# A nanobody against a Ner winged helix-turn-helix domain

How can a binder cover a small hydrophobic patch while satisfying the polar and charged groups around it? Burying leucines is generally favorable, but stripping water from their polar neighbors has a cost. This was the problem posed by a largely helical site on the Ner winged helix-turn-helix DNA-binding domain-containing protein from Rhodospirillales. Every structure and binding effect described here was computed, not measured.

Target sequence: MDEASSPRQEDETTADWHPADVLAALKKRGLTLAGLSTSNGYHSTAAGKALKRQWPALERLIAEAIGRKPAEIWPSRYRAMPNASQPEYSDDRSA

Starting nanobody: EVQLVESGGGLVQAGGSLRLSCVASGIIASLNFMAWYRQPPGNERDWVATIYGDNLNYADSVKGRFTVSRDNAKNTLYLQMNSLEPEDTATYYCWDIRNEIWGQGTLVTVSS

Computed backbone of the complex, before any changes:
């Protein structure tokens, strides 16, 4: 799906983490994008796709693994959707 | 809430072995998404090992000497530490990745 990520610049985007910095943070914790993806029931490429385009469920999993909030890693994605990402049921363990 | 309690630390001579335990308790505890870290005296916390689903990874400095295992019936994560060296001296912490909870730590001192 070709989502136009460039238009998000209107939201006064601050510096999202560079994808290499996300990978380094995961590696320092003994994690890979593929392992994070498949361990949560996704295709091995899912977390990598979440680095490139909005995917709230995968963003949350990546952020959890790093010990950060998704908005800290991708400010531009979360400032633009203040109410669109209500607590989701995609994570059954949030109770 | 999830709570983590480490134990099994103590004094051991170089070349010896210890097994650390991390007991998880609370509303929902999952041993499939856990890590061990250590903080040597006067230093920052360093990563030791991670279980993430079916993925199990170790820091290079401990590969072949340390083994992570778990007992789901007891909600306990283990760190078996063999061939201990003085450089392994640290406070060891378990960390629940999903709940973002640290344990209190257990001190391991390796003397030569």
């Amino acid at each position: 799906m070709d989502e136009a990520s460039s238009p998000r610049q209107e939201d006064e985007t601050t510096a999202d983490w560079h994808p290499a910095d996300v990978l380094a943070a995961l590696k320092k914790r003994g994690l890979t994008l593929a392992g994070l993806s498949t361990s949560n029931g996704y295709h091995s490429t899912a977390a990598g796709k979440a680095l490139k385009r909005q995917w709230p469920a995968l963003e949350r999993l990546i952020a959890e693994a790093i010990g950060r909030k998704p908005a800290e890693i991708w400010p531009s994605r979360y400032r633009a959707m203040p109410n669109a990402s209500q607590p989701e049921y995609s994570d059954d363990r949030s109770a | 809430e999830v709570q983590l309690v480490e134990s099994g630390g103590g004094l051991v001579q170089a070349g010896g072995s210890l097994r650390l335990s991390c007991v998880a308790s609370g509303i929902i505890a999952s041993l499939n998404f856990m890590a061990w870290y250590r903080q040597p005296p006067g230093n920052e916390r360093d990563w030791v090992a991670t279980i993430y689903g079916d993925n199990l990874n170790y820091a290079d400095s401990v590969k072949g000497r340390f083994t992570v295992s778990r007992d789901n019936a007891k909600n306990t994560l283990y760190l078996q530490m063999n061939s201990l060296e003085p450089e392994d001296t640290a406070t060891y912490y378990c960390w629940d990745i999903r709940n973002e909870i640290w344990g209190q730590g257990t001190l391991v001192t390796v003397s030569s």

Numbering runs sequentially along each chain, without an antibody scheme. The site included the target's nonpolar L31, L36 and A65, polar S39 and N40, and charged R29, E64 and K69. The nanobody met it mainly through two loops, CDR2 and CDR3. A script chose replacements in the binder, applying them to the best design so far, the incumbent.

## Trial 1: Position 53

The first replacement was G to R at position 53, where CDR2 grazed target S39. The variant ranked lower. No reliable pose emerged, leaving the cause uncertain.

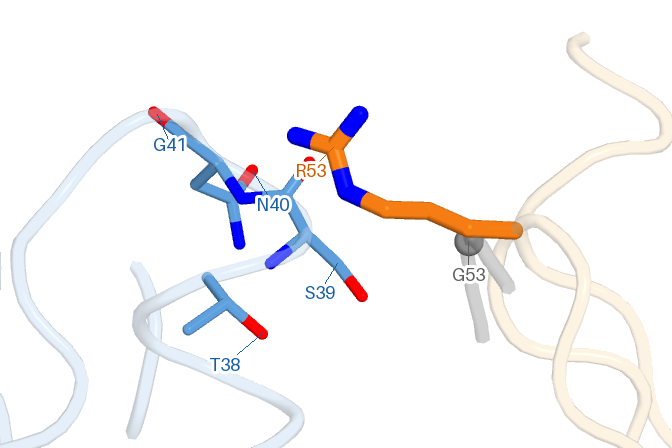
G to R at position 53, overlaid on the earlier pose near target S39 and N40, with the old residue gray, the new orange and the target's blue. Throughout, dashed lines are the polar contacts of just the one model drawn; the description keeps to bonds found in a majority of the models.

## Trial 2: Positions 57, 95 and 98

This trial combined N to Y at position 57, W to L at 95 and R to Q at 98. The asparagine had hydrogen-bonded to target G30, the tryptophan had rested against G67, and the arginine had engaged N40 and E64. The combination scored below the incumbent, with no dependable pose to apportion blame.

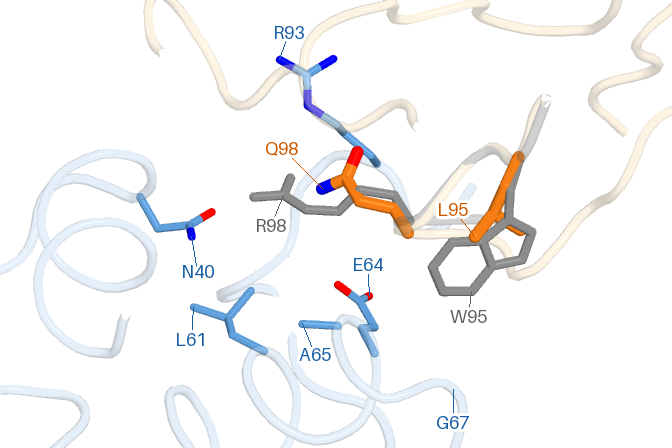
R to Q at position 98 and W to L at 95, overlaid near target N40, E64 and G67.

## Trial 3: Positions 57 and 100

N to G at position 57 accompanied E to S at 100. Binder N57 had hydrogen-bonded to the target's G30 backbone, while E100 in CDR3 had skimmed target E64, G67 and K69. The pair ranked far higher and was carried forward.

Binder G57 only brushed G30, S100 made no lasting contact, and framework W47 lost its hydrogen bond to the target's R29 backbone. These losses did not explain the gain, though glycine may have eased the loop's fit.

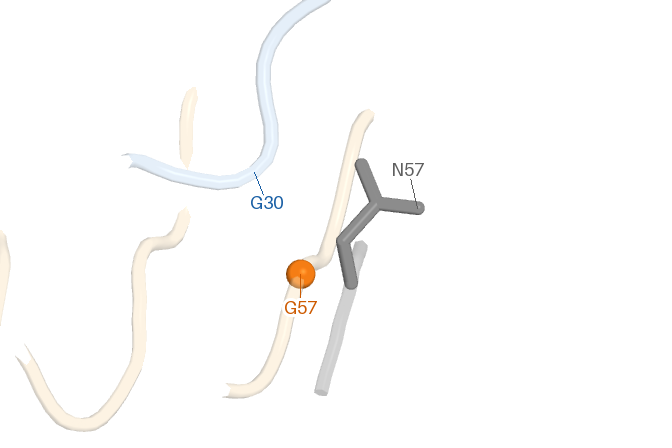
N to G at position 57, beside target G30.

## Trial 4: Positions 53 and 55

G to R at position 53 came with N to F at 55. Both old residues had touched target S39, the asparagine through a hydrogen bond. The variant scored far below the incumbent and could not be placed reliably.

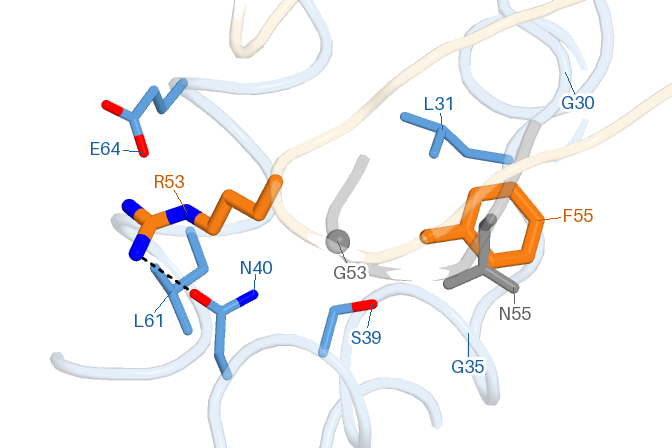
N to F at position 55 and G to R at 53, near target L31, G35 and S39.

## Trial 5: Positions 53 and 97

G to R at position 53, beside target S39, was paired with I to Q at 97, where CDR3 had leaned on target E64. Together they were predicted to be very harmful.

Binder R53 hydrogen-bonded to the S39 backbone, Q97 bonded to R29 and the E64 backbone, and F33 met L31 and A65. However, binder W95 left target G67, and R98 lost its bond to N40. The new contacts apparently did not repay the disruption.

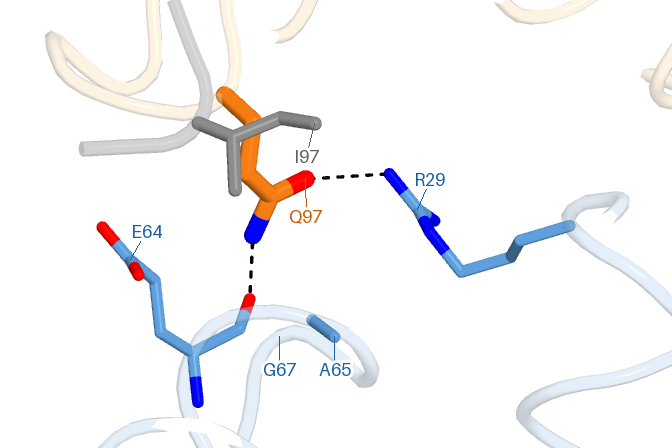
I to Q at position 97, among target R29, E64, A65 and G67.

## Trial 6: Positions 53, 57 and 98

The replacements were G to E at position 53, G to Q at 57 and R to V at 98. The glycines had brushed target S39 and G30, and the arginine had bonded to N40 and E64. This variant ranked far lower, without a credible pose. Valine cannot form arginine's salt bridge, one possible cause among several.

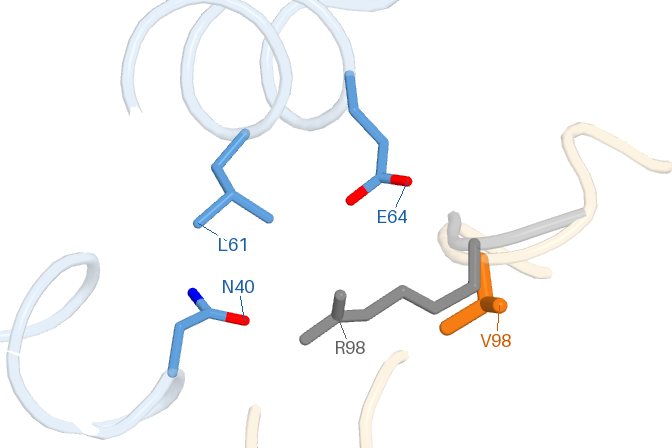
R to V at position 98, overlaid near target N40, L61 and E64.

## Trial 7: Position 97

I to Q at position 97, against target E64, was next tried alone. It scored far below the incumbent. The pose was uncertain, but a polar amide may have been a poor substitute for isoleucine's nonpolar packing.

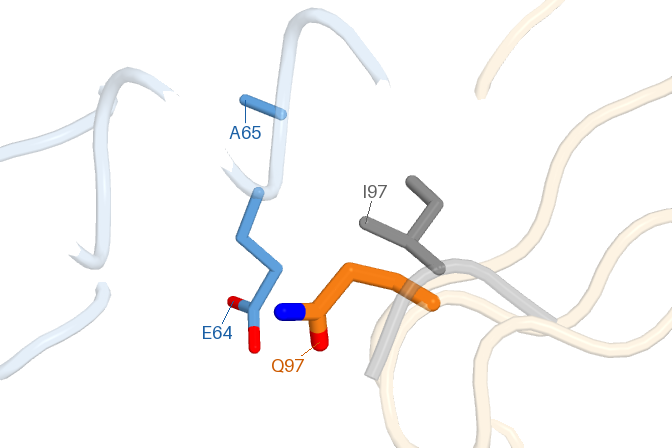
I to Q at position 97, overlaid near target E64 and A65.

## Trial 8: Position 53

G to R at position 53 returned by itself, replacing a glancing contact with target S39. It was predicted to be strongly harmful. Arginine lay against S39 and hydrogen-bonded to its backbone, so contacts alone gave no explanation. The loop may have needed glycine's smallness or backbone freedom.

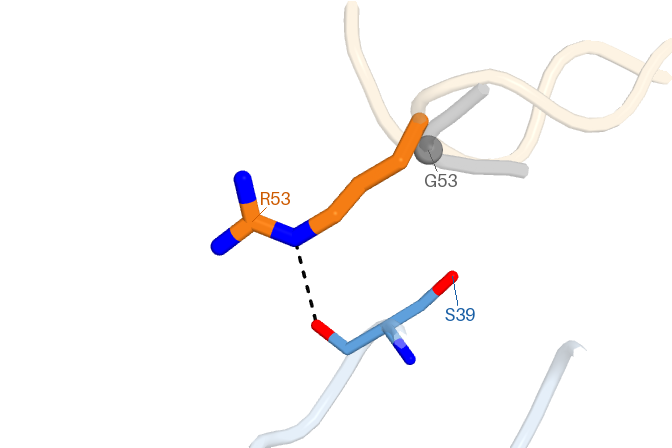
G to R at position 53, beside target S39.

## Trial 9: Position 55

N to F at position 55 replaced a hydrogen-bond partner of target S39. The variant ranked lower. The ring settled against target L31, perhaps gaining too little to offset the lost bond in this background.

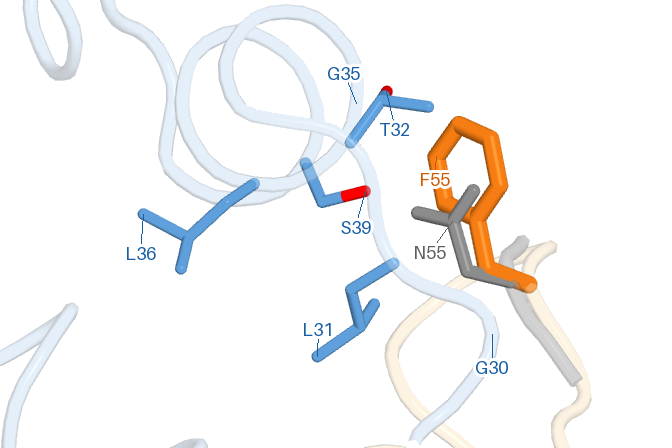
N to F at position 55, near target L31, G35 and S39.

## Trial 10: Positions 52, 55 and 98

Y to T at position 52 joined N to D at 55 and R to E at 98. The tyrosine had covered target L31, L36 and S39 and hydrogen-bonded to S39 and N40. The asparagine had bonded to S39, and the arginine to N40 and E64.

The trio ranked far lower and yielded no trustworthy pose. Losing the ring and placing negative charge near target E64 were both plausible causes.

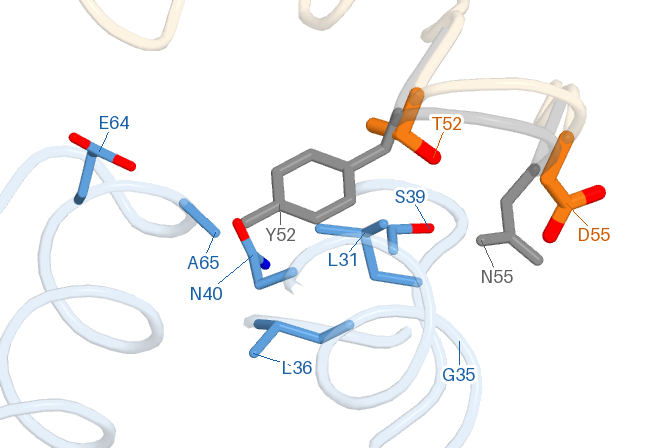
Y to T at position 52 and N to D at 55, overlaid near target L31, L36, S39 and N40.

## Trial 11: Position 100

S to E at position 100 restored the original residue where serine had lacked a steady partner. It scored below the incumbent. The glutamate sat near target E64, suggesting repulsion and implying that serine had contributed to the gain in trial 3.

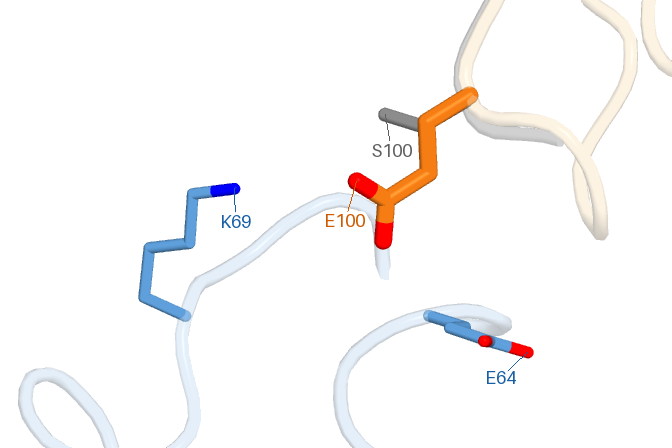
S to E at position 100, near target E64 and K69.

## Trial 12: Positions 50, 55 and 95

This trial combined T to Q at position 50, N to F at 55 and W to F at 95. The threonine had hydrogen-bonded to the target's R29 backbone and the asparagine to S39, while the tryptophan had touched G67. The set ranked higher and became the incumbent.

Binder Q50 lay along target R29 and hydrogen-bonded to the backbone of A65, a residue that binder Y52 now also touched. The new F55 covered target L31 and G35, while F95 had no persistent contact. Since F55 had ranked lower alone, its value probably depended on its neighbors, and no single replacement could be credited.

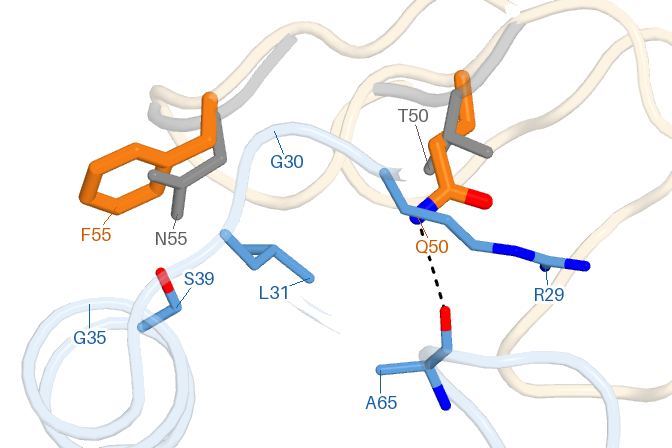
N to F at position 55 and T to Q at 50, near target R29, L31, G35 and A65.

## Trial 13: Positions 54 and 97

D to Y at position 54 accompanied I to R at 97. The aspartate had grazed target S39, and the isoleucine had rested on E64. The pair was predicted to be very harmful. No reliable pose explained this, although it echoed the earlier costs of replacing binder I97.

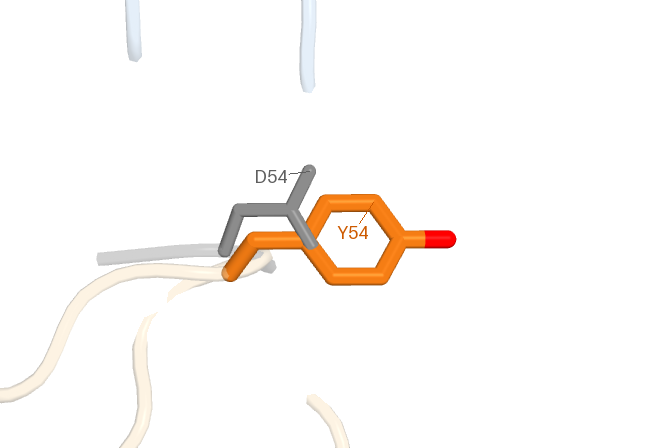
D to Y at position 54, overlaid on the earlier pose, with no target residue close enough to draw.

## Trial 14: Position 100

S to E at position 100 was repeated on the current incumbent, whose serine still lacked a steady partner. It scored above the incumbent and was kept.

Glutamate now formed a salt bridge with target K69, and binder Y52 gained packing and a hydrogen bond with target E64. The replacements of trial 12 had probably changed which charge the glutamate faced.

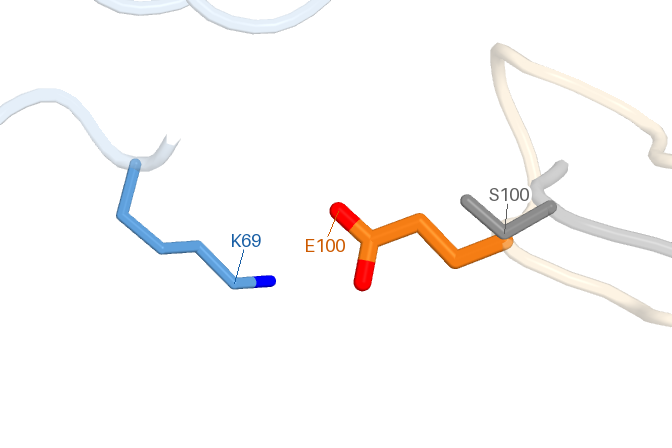
S to E at position 100, beside target K69.

## Trial 15: Positions 50 and 57

Q to T at position 50 and G to N at 57 restored two starting residues. The glutamine had engaged target R29 and A65, and the glycine had skimmed R29 and G30. The variant ranked far lower.

Both restored residues regained their hydrogen bonds to the target backbone, and the pose shifted. Binder Y37, W47, T50 and F95 gained contacts along target K28 to L31, while Y52 lost its bonds to N40 and E64. Gripping one edge of the site apparently compromised the other.

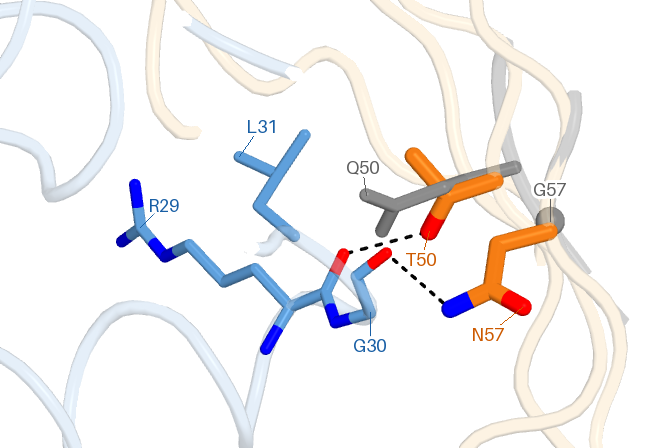
Q to T at position 50 and G to N at 57, near target R29, G30 and L31.

## Trial 16: Positions 53 and 57

G to R at position 53 and G to N at 57 replaced glycines that had lightly touched target S39, R29 and G30. The variant scored far below the incumbent. Its pose was unresolved, but the result fitted a preference for glycine in this loop.

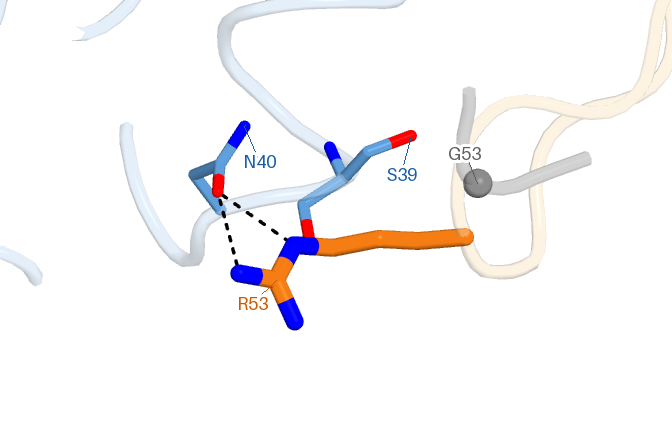
G to R at position 53, near target S39 and N40.

## The resulting design

The best design came from trial 14 and ranked far higher than the start, with a confidently predicted interface. It carried Q50, F55, G57 and F95, with position 100 back at glutamate.

Final nanobody: EVQLVESGGGLVQAGGSLRLSCVASGIIASLNFMAWYRQPPGNERDWVAQIYGDFLGYADSVKGRFTVSRDNAKNTLYLQMNSLEPEDTATYYCFDIRNEIWGQGTLVTVSS

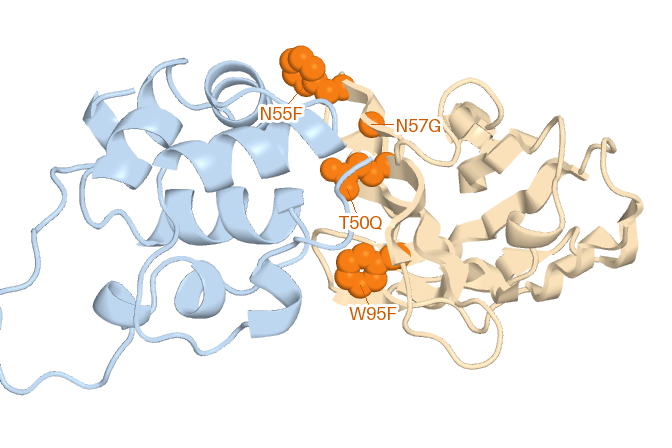
The final complex, with the target pale blue, the binder pale orange and side chains differing from the start as orange spheres.

## What this target wants from a binder

The predictions favored an aromatic center with polar anchors. Binder Y52 covered target L31 and L36 while hydrogen-bonding to N40 and E64, and a positive R98 engaged the same polar pair, although neither was replaced alone. Position 97 favored nonpolar isoleucine. Around them, binder W47 and Q50 lay against target R29, the long amide reaching the A65 backbone.

Two preferences were conditional. An aromatic F55 was favored only alongside Q50 and F95, and an acidic E100 only when it paired with target K69.

The predictions argued against adding side chains at binder G53 or G57, making position 97 polar, or bringing negative charge near target E64. Extra hydrogen bonds did not by themselves signal stronger predicted binding, particularly when they displaced those to target N40 and E64.